The starting design is an antibody Fv against the FAD assembly factor SdhE from a Betaproteobacteria bacterium.

Target: MVTHTELNRMRWRCRRGMLENDLILTRFLDLRGEGITDQEVVALDRLLGLSDNELWDLLAGRQEPVDVAVKPLLDALRAI

Starting design: VH: QVQLKQSGPGLVQPSQSLSITCTVSGFPLSSYVMHWVRQSPGKGLEWLGVIIGNSVTVYNTPFTSRLSINKDNSKSQVFFKMNSLQSNDTAIYYCARQDSEPRSGFAYWGQGTLVTVSA VL: DILLTQSPVILSVSPGERVSFSCRASQSVSNYLHWYQQRTNGSPRLLIKYATQLASGIPSRFSGSGSGTDFTLSINSVESEDIADYYCQQYNQYPLTFGAGTKLELK

A model of the two together, with the target as the first chain:
């Protein structure tokens, strides 16, 4: 279970200075709140390791992930 | 080939609503960010808002209470609705597609819809 | 809101001359500055993205330079088809904003 402090740190990490990605990631965290799963946190950490352009291509559906473990989170983000 | 086609021109009475549909082809609407921009002699080019993903919108501050942007990816359509029009809302309204990169320019524009708000 | 100030309002040149358009931002926009051409009765046409990158299909006589607050669009040898209005636009932050434009006309 994600603590309030951990959720706030994730929100800060999602603000990467790329407007489109930031808006989608922030909306996702707002919708999940403290209900975000550990699997979603791990997948989010991996997505945040990508460049802004790589992440945007995944979120926009122009590319598919090399790491299939992030697919469930990516599907949720694409629905936003 | 990429095309953005806007619904026709409008004569609108004061205080009424404006609806414009932008129908796109040549690309999957779900993969691109779509913007609305208007142009008038008094204010030039004025950005109105954006839709990102399926439902994430940002509107220019003067329009937040009266502007709604929606889309239907399966129909390849973006919908613009603005309420409470006044004479200073007379302008050409455009839909535009952002290039695939973040914070990029708009290489594709609709043909524009002239909207005249009668006195 | 970020104000983009374009100067001059009108440029009058002869064909073949080099011309430059200025755009100054009220605060830094990094390289998130794009240039458009608009001919009479036409929709805007993207020329330059990210201050310096030529958009697809744009002739190489067009170029862009600058970063931060001071930006320049240049045409190294003006042709008659370049007669148009030219606009800068920032995408550093919402709301996105446009300059008021510079009109290019032939002498």

All structures and outcomes here are computed, and none has been tested in the lab. Binder residues carry HC (heavy chain) or LC (light chain), numbered sequentially along each chain; unprefixed residues are the target's.

CDR-H2 lies against the helical residues L23 and I24 and reaches the terminal I80. CDR-H3 spans M18, E20, W56 and R62, with CDR-H1 alongside, while CDR-L3 covers L19. HC Q98, HC R103 and LC Y91 all hydrogen-bond to E20. Each variant is made from the baseline, the best design so far, and compared with it.

What does HC S31H/V56I/S100E do?

Result: It is predicted to be harmless but no real gain, so the baseline stays. HC H31 trades a hydrogen bond to the A60 backbone for one to G61, and HC E100 keeps the serine's contacts. The larger HC I56 reaches beyond L23 to I24, R27 and I80, while HC I52 loses W56. Gains and losses may cancel.

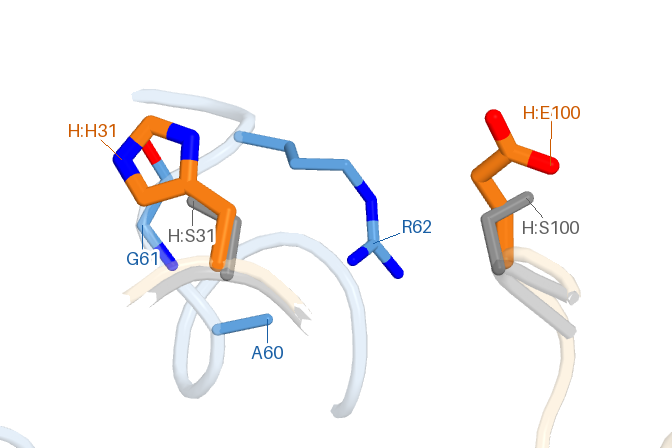
HC S31H and HC S100E near A60, G61 and R62, with old side chains gray, new ones orange and target residues blue. Each close-up shows one of several predicted models, with close polar atoms joined by dashes; some don't hold up in repeat predictions, and the text doesn't count them.

How does HC Q98K/S100D with LC Y91N fare?

Result: It is expected to be a much weaker binder. The model cannot place it reliably, so its contacts are unknown. HC Q98 and LC Y91 both hydrogen-bond to E20 in the baseline, and replacing them together may undo that arrangement, even though lysine offers an opposite charge.

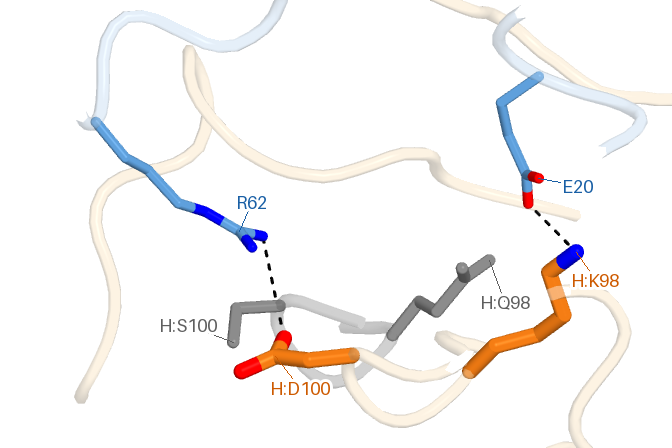
HC S100D and HC Q98K with E20 and R62.

What about HC S55I/R103A with LC Y91R/Y94L?

Result: The set is predicted to be harmful. LC R91 forms a salt bridge with E20 but gives up the tyrosine's packing on L19. HC A103 loses G17 and L19, LC L94 loses L23, and HC I55 touches I80 without the serine's hydrogen bonds. One charge pair apparently cannot repay these losses.

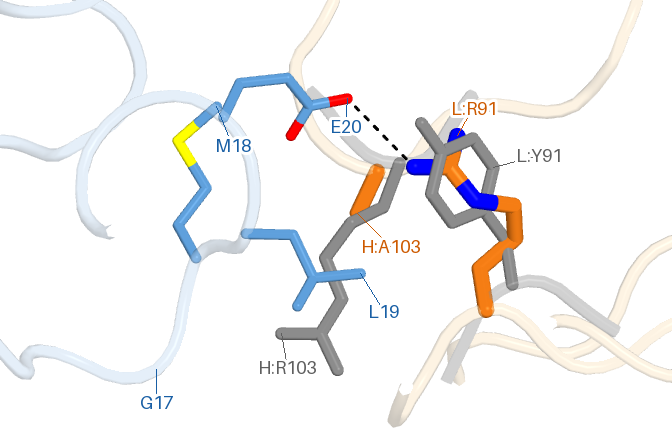
HC R103A and LC Y91R beside G17, M18, L19 and E20.

What follows from HC I52M/N54K/S100E?

Result: This variant is expected to be a stronger binder and becomes the baseline. Flexible HC M52 gives up W56 but adds L23 to its contacts with E20 and I24. HC V56 gains I80, and HC V58 gains L23. HC K54 rests on I80 without the asparagine's hydrogen bonds, and HC E100 preserves the old contacts near positively charged R62. Fuller hydrophobic packing may explain the gain, though no mutation is isolated.

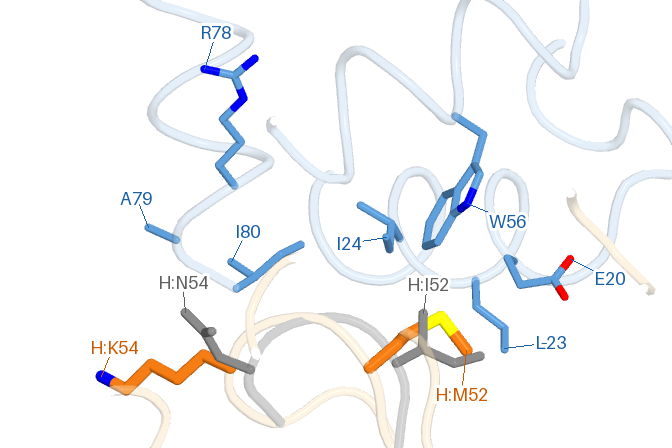
HC I52M and HC N54K among E20, L23, I24, W56, R78, A79 and I80.

How does HC M52I/K54D/R103P with LC Y94K compare?

Result: It is predicted to be very harmful, and no dependable pose emerges. Proline lacks the backbone NH with which HC R103 probably bonds to E20. LC K94 also puts a charge where tyrosine covered the greasy L19 and L23, and HC D54 may repel the target's terminal carboxylate.

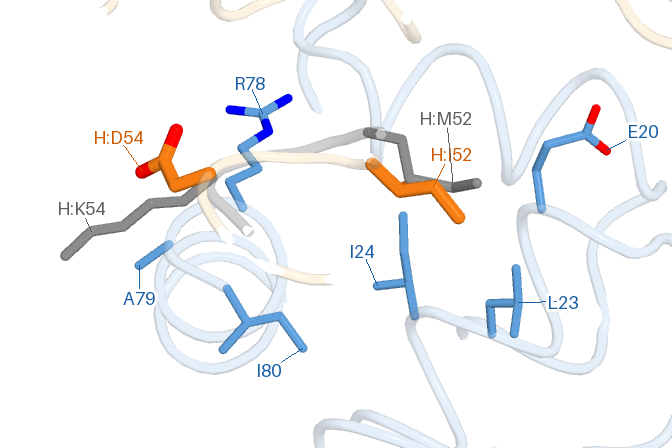
HC M52I and HC K54D, laid onto the baseline pose, with E20, L23, I24, R78, A79 and I80.

What happens with HC S31A/R103Q and LC Y32G?

Result: The combination is predicted to be helpful and is carried forward. HC Q103 bonds to the backbone of L19 instead of G17, retaining its packing on M18 and L19 and its backbone bond to E20. HC A31 loses the A60 bond but packs against R62. LC Y32 only grazed M18, so glycine sacrifices little. HC K54 also gains A79, and LC Y91 packs against E20, suggesting a snugger fit.

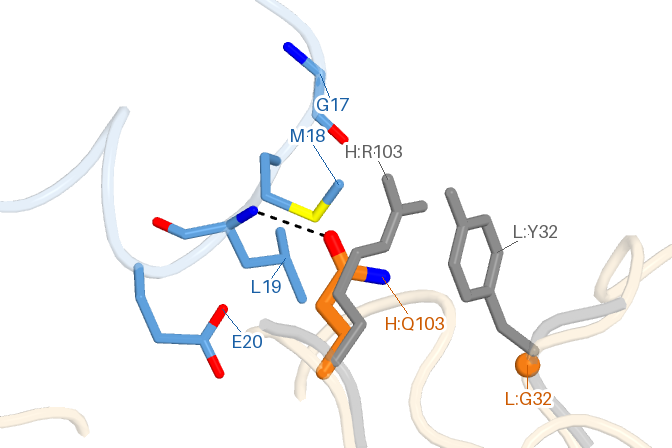
HC R103Q and LC Y32G near G17, M18, L19 and E20.

What is the effect of HC Y32R/S55T with LC Y94L?

Result: A much weaker binder is expected. HC Y32 lay against R62, and arginine there brings two positive charges together. HC E100 also stops packing on R62, and LC Y91 on E20. Since HC T55 and LC L94 keep their predecessors' contacts, repulsion is the likeliest cause.

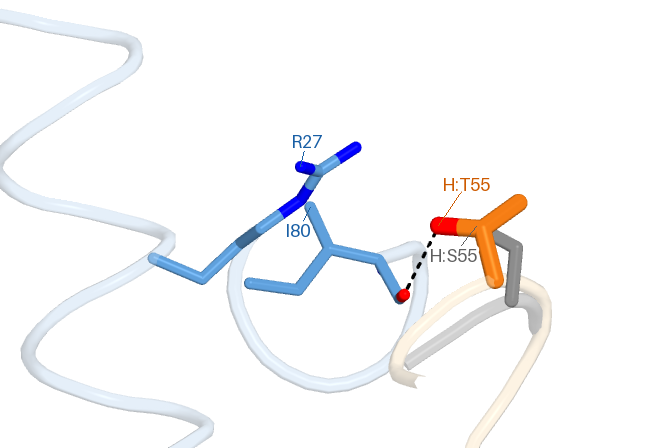
HC S55T with R27 and I80.

And HC E100Y with LC N92R/Y94G?

Result: This is predicted to be very harmful, with no trustworthy pose to inspect. Glycine removes the LC Y94 ring that covered L19, LC R92 adds a charge beside that leucine, and HC Y100 adds bulk near R62. This variant cannot show which matters most.

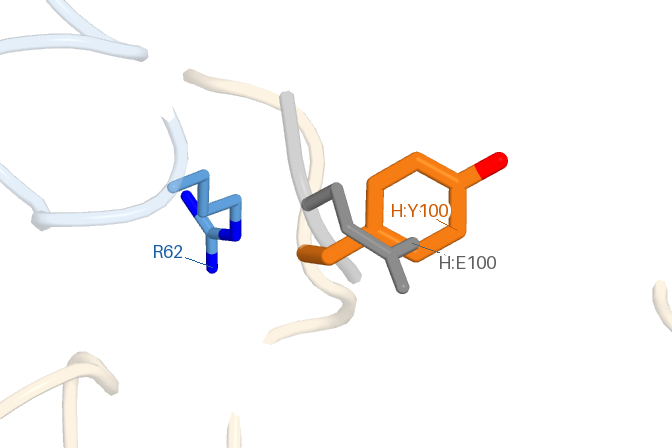
HC E100Y beside R62.

What does HC P102S with LC Y91H/Y94H bring?

Result: It is expected to bind far more weakly. HC P102 packed against M18 and W56, whereas serine makes no lasting contact. LC H91 keeps the E20 hydrogen bond but loses the packing, while LC H94 still touches L19. HC E100 loses its backbone bonds and HC Q103 its bond to L19, so CDR-H3 may depend on the proline's rigidity, despite some new packing elsewhere.

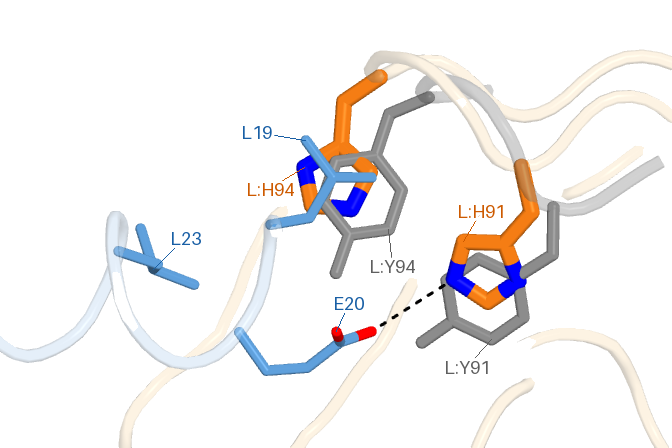
LC Y91H and LC Y94H with L19, E20 and L23.

How does HC M52P/V56I/V58P/P102V turn out?

Result: It is predicted to be very harmful. The binder shifts, HC P52 only brushes the target, and HC I56 meets R27 instead of L23 and I80. HC V102 and HC P58 keep the old contacts, but HC Q98 loses its E20 bond. Two new prolines plausibly distort CDR-H2.

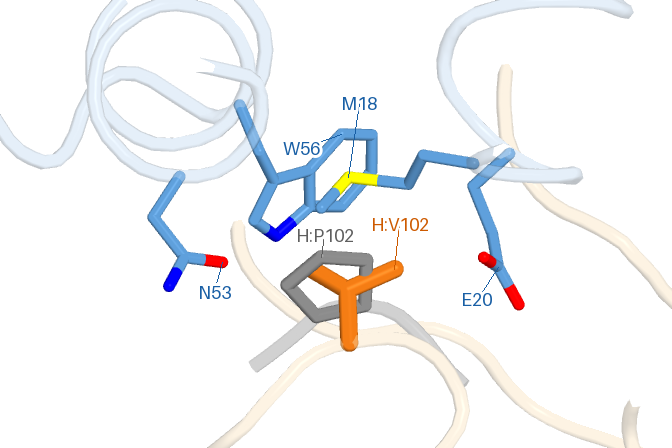
HC P102V with M18, E20, N53 and W56.

What comes of HC A31H/V56I/E100Y with LC G32Y?

Result: A stronger binder is expected, and this becomes the baseline. HC Y100 keeps the backbone bond to W56 and loses the one to R62, but packs against W56, A60 and R62 and hydrogen-bonds to D57. HC I56 adds I24, HC H31 moves from R62 to A60 and G61, and the restored LC Y32 makes no stable contact. HC S31H/V56I brought no gain earlier alongside glutamate, which points toward HC Y100, though the background differs. Its earlier poor showing may reflect the accompanying LC mutations.

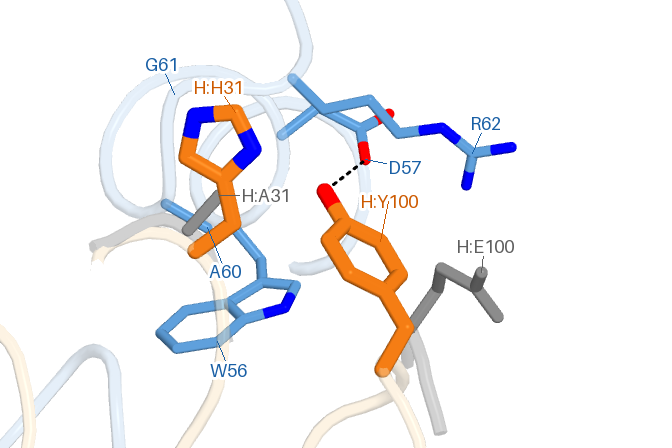
HC E100Y and HC A31H among W56, D57, A60, G61 and R62.

What does HC S30Q/K54R/I56R/T57K do to this baseline?

Result: It is predicted to be very harmful, and the complex cannot be modelled with confidence. HC I56 sat against L23, I24 and I80, and the HC T57 backbone bonded to R27. Placing positive charges at both sites probably spoils the hydrophobic patch and repels R27.

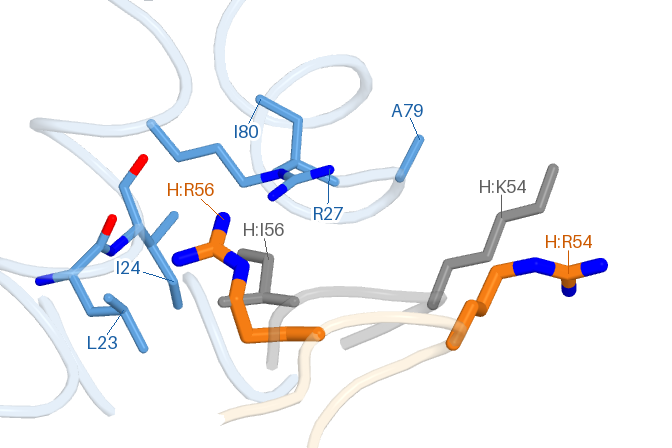
HC I56R and HC K54R near L23, I24, R27, A79 and I80.

How does HC I56D/V58I/Y100K fare?

Result: It is expected to be a far weaker binder, again without a reliable pose. Aspartate is costly to bury against L23 and I24, and lysine replaces the HC Y100 ring with a positive charge near R62. Either seems more disruptive than the conservative change at HC 58.

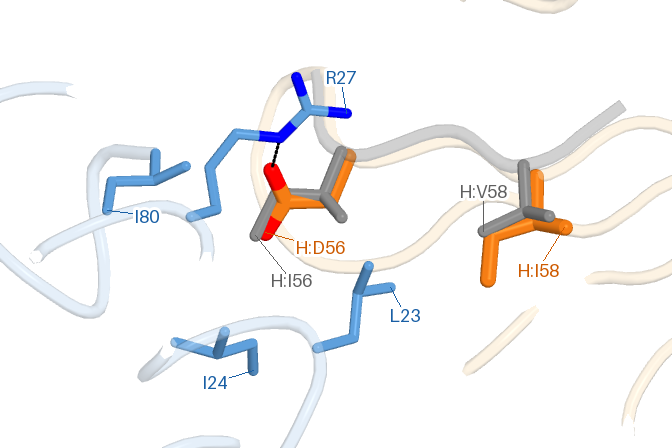
HC I56D and HC V58I with L23, I24, R27 and I80.

What about HC Y100F/Q103P with LC Y91T?

Result: The mutations are predicted to be very harmful together. HC F100 lacks the hydroxyl for D57 and contacts only R62. HC P103 touches M18 but loses the bonds to L19 and E20, and the short LC T91 loses E20 and scarcely reaches L19. Much of the hydrogen bonding around E20 disappears.

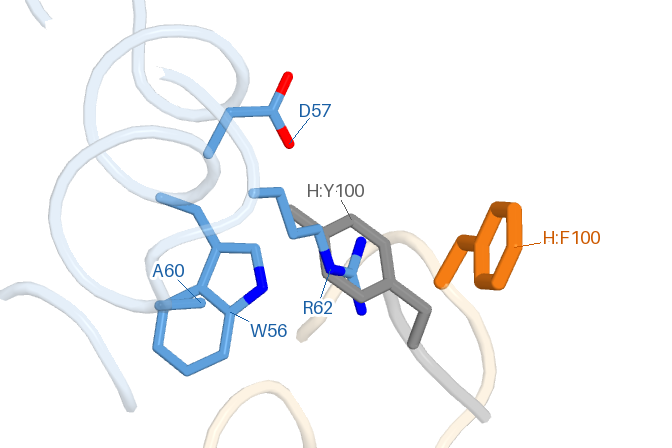
HC Y100F with W56, D57, A60 and R62.

What follows from HC S30A/I56K/Y100D?

Result: Much weaker binding is expected. HC D100 makes backbone bonds to W56 and R62 but loses the ring's packing and the D57 bond. HC K56 bonds to the I80 backbone yet leaves L23 and lies against R27, while HC M52 loses I24. HC 30 stays peripheral. New CDR-H1 contacts with R62 apparently cannot replace the lost packing.

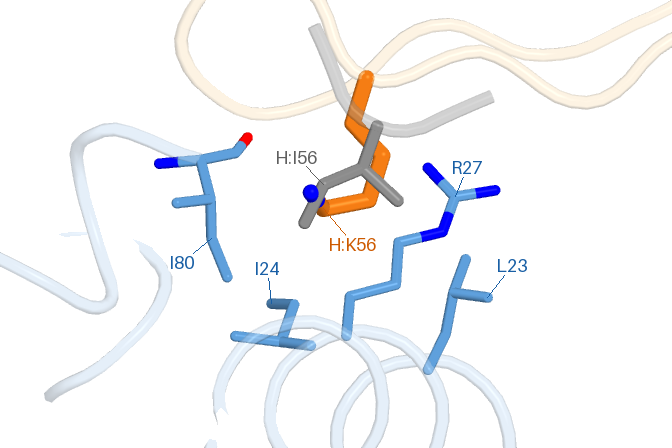
HC I56K beside L23, I24, R27 and I80.

How does HC H31Y/Q103E with LC N92M compare?

Result: It is predicted to be very harmful. HC E103 keeps the glutamine's contacts but places a negative charge close to E20, the most plausible cause. HC Y31 exchanges A60 for R62, and LC M92, like the asparagine, only skims L19.

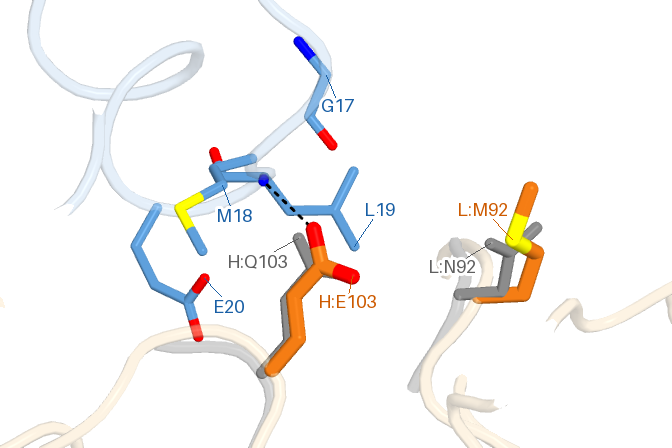
HC Q103E and LC N92M near G17, M18, L19 and E20.

What happens with HC M52I/I56V/V58I?

Result: This variant is expected to be a much weaker binder. HC I52 loses L23, HC V56 loses I24, and HC I58 keeps L23. Side-chain shape seems to matter here, though these modest contact changes do not fully explain so large a drop.

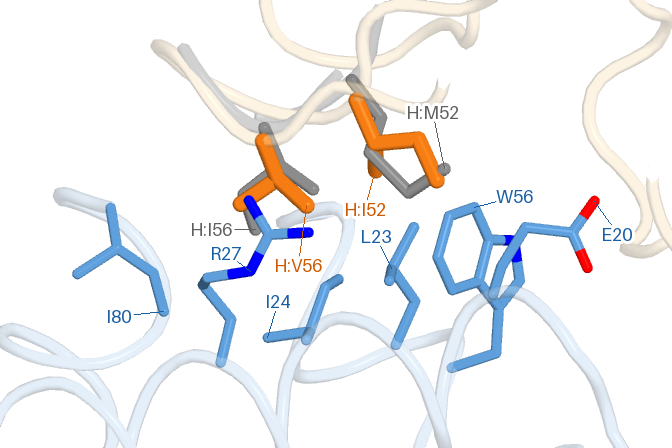
HC M52I and HC I56V among E20, L23, I24, R27, W56 and I80.

The best design overall carries HC S31H/I52M/N54K/V56I/S100Y/R103Q with the original LC. It is predicted to be a much stronger binder than the start, with a confidently modelled interface.

Final design: VH: QVQLKQSGPGLVQPSQSLSITCTVSGFPLSHYVMHWVRQSPGKGLEWLGVIMGKSITVYNTPFTSRLSINKDNSKSQVFFKMNSLQSNDTAIYYCARQDYEPQSGFAYWGQGTLVTVSA VL: DILLTQSPVILSVSPGERVSFSCRASQSVSNYLHWYQQRTNGSPRLLIKYATQLASGIPSRFSGSGSGTDFTLSINSVESEDIADYYCQQYNQYPLTFGAGTKLELK

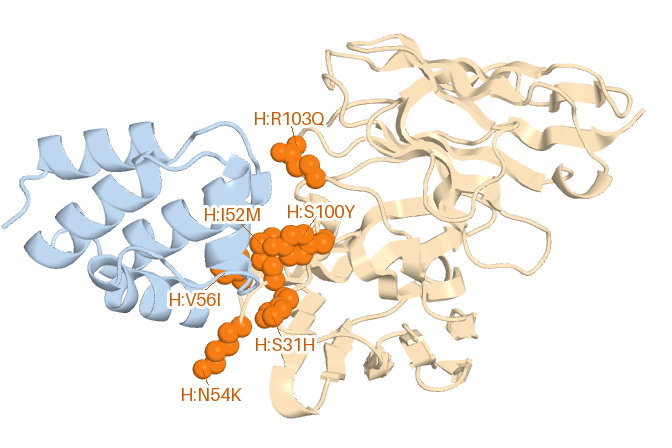
The whole final complex, with the target pale blue, the binder pale orange and side chains that differ from the start as orange spheres.

The predictions favor hydrophobic cover for L23, I24 and I80, supplied by methionine at HC 52, isoleucine at HC 56 and valine at HC 58, with HC S55 hydrogen-bonding to I80. Around L19 and E20 they favor neutral hydrogen-bonding side chains and aromatic packing: glutamine at HC 98 and HC 103, and tyrosine at LC 91 and LC 94. On the W56 side, they favor proline at HC 102 against M18 and W56, and tyrosine at HC 100, whose ring packs while its hydroxyl can reach D57.

They disfavor charge at HC 56, positive residues beside R27 or R62, an acid next to E20, prolines at HC 52, 58 or 103, and replacing the two CDR-L3 tyrosines. Because every variant changes several residues, these preferences are inferred from combinations.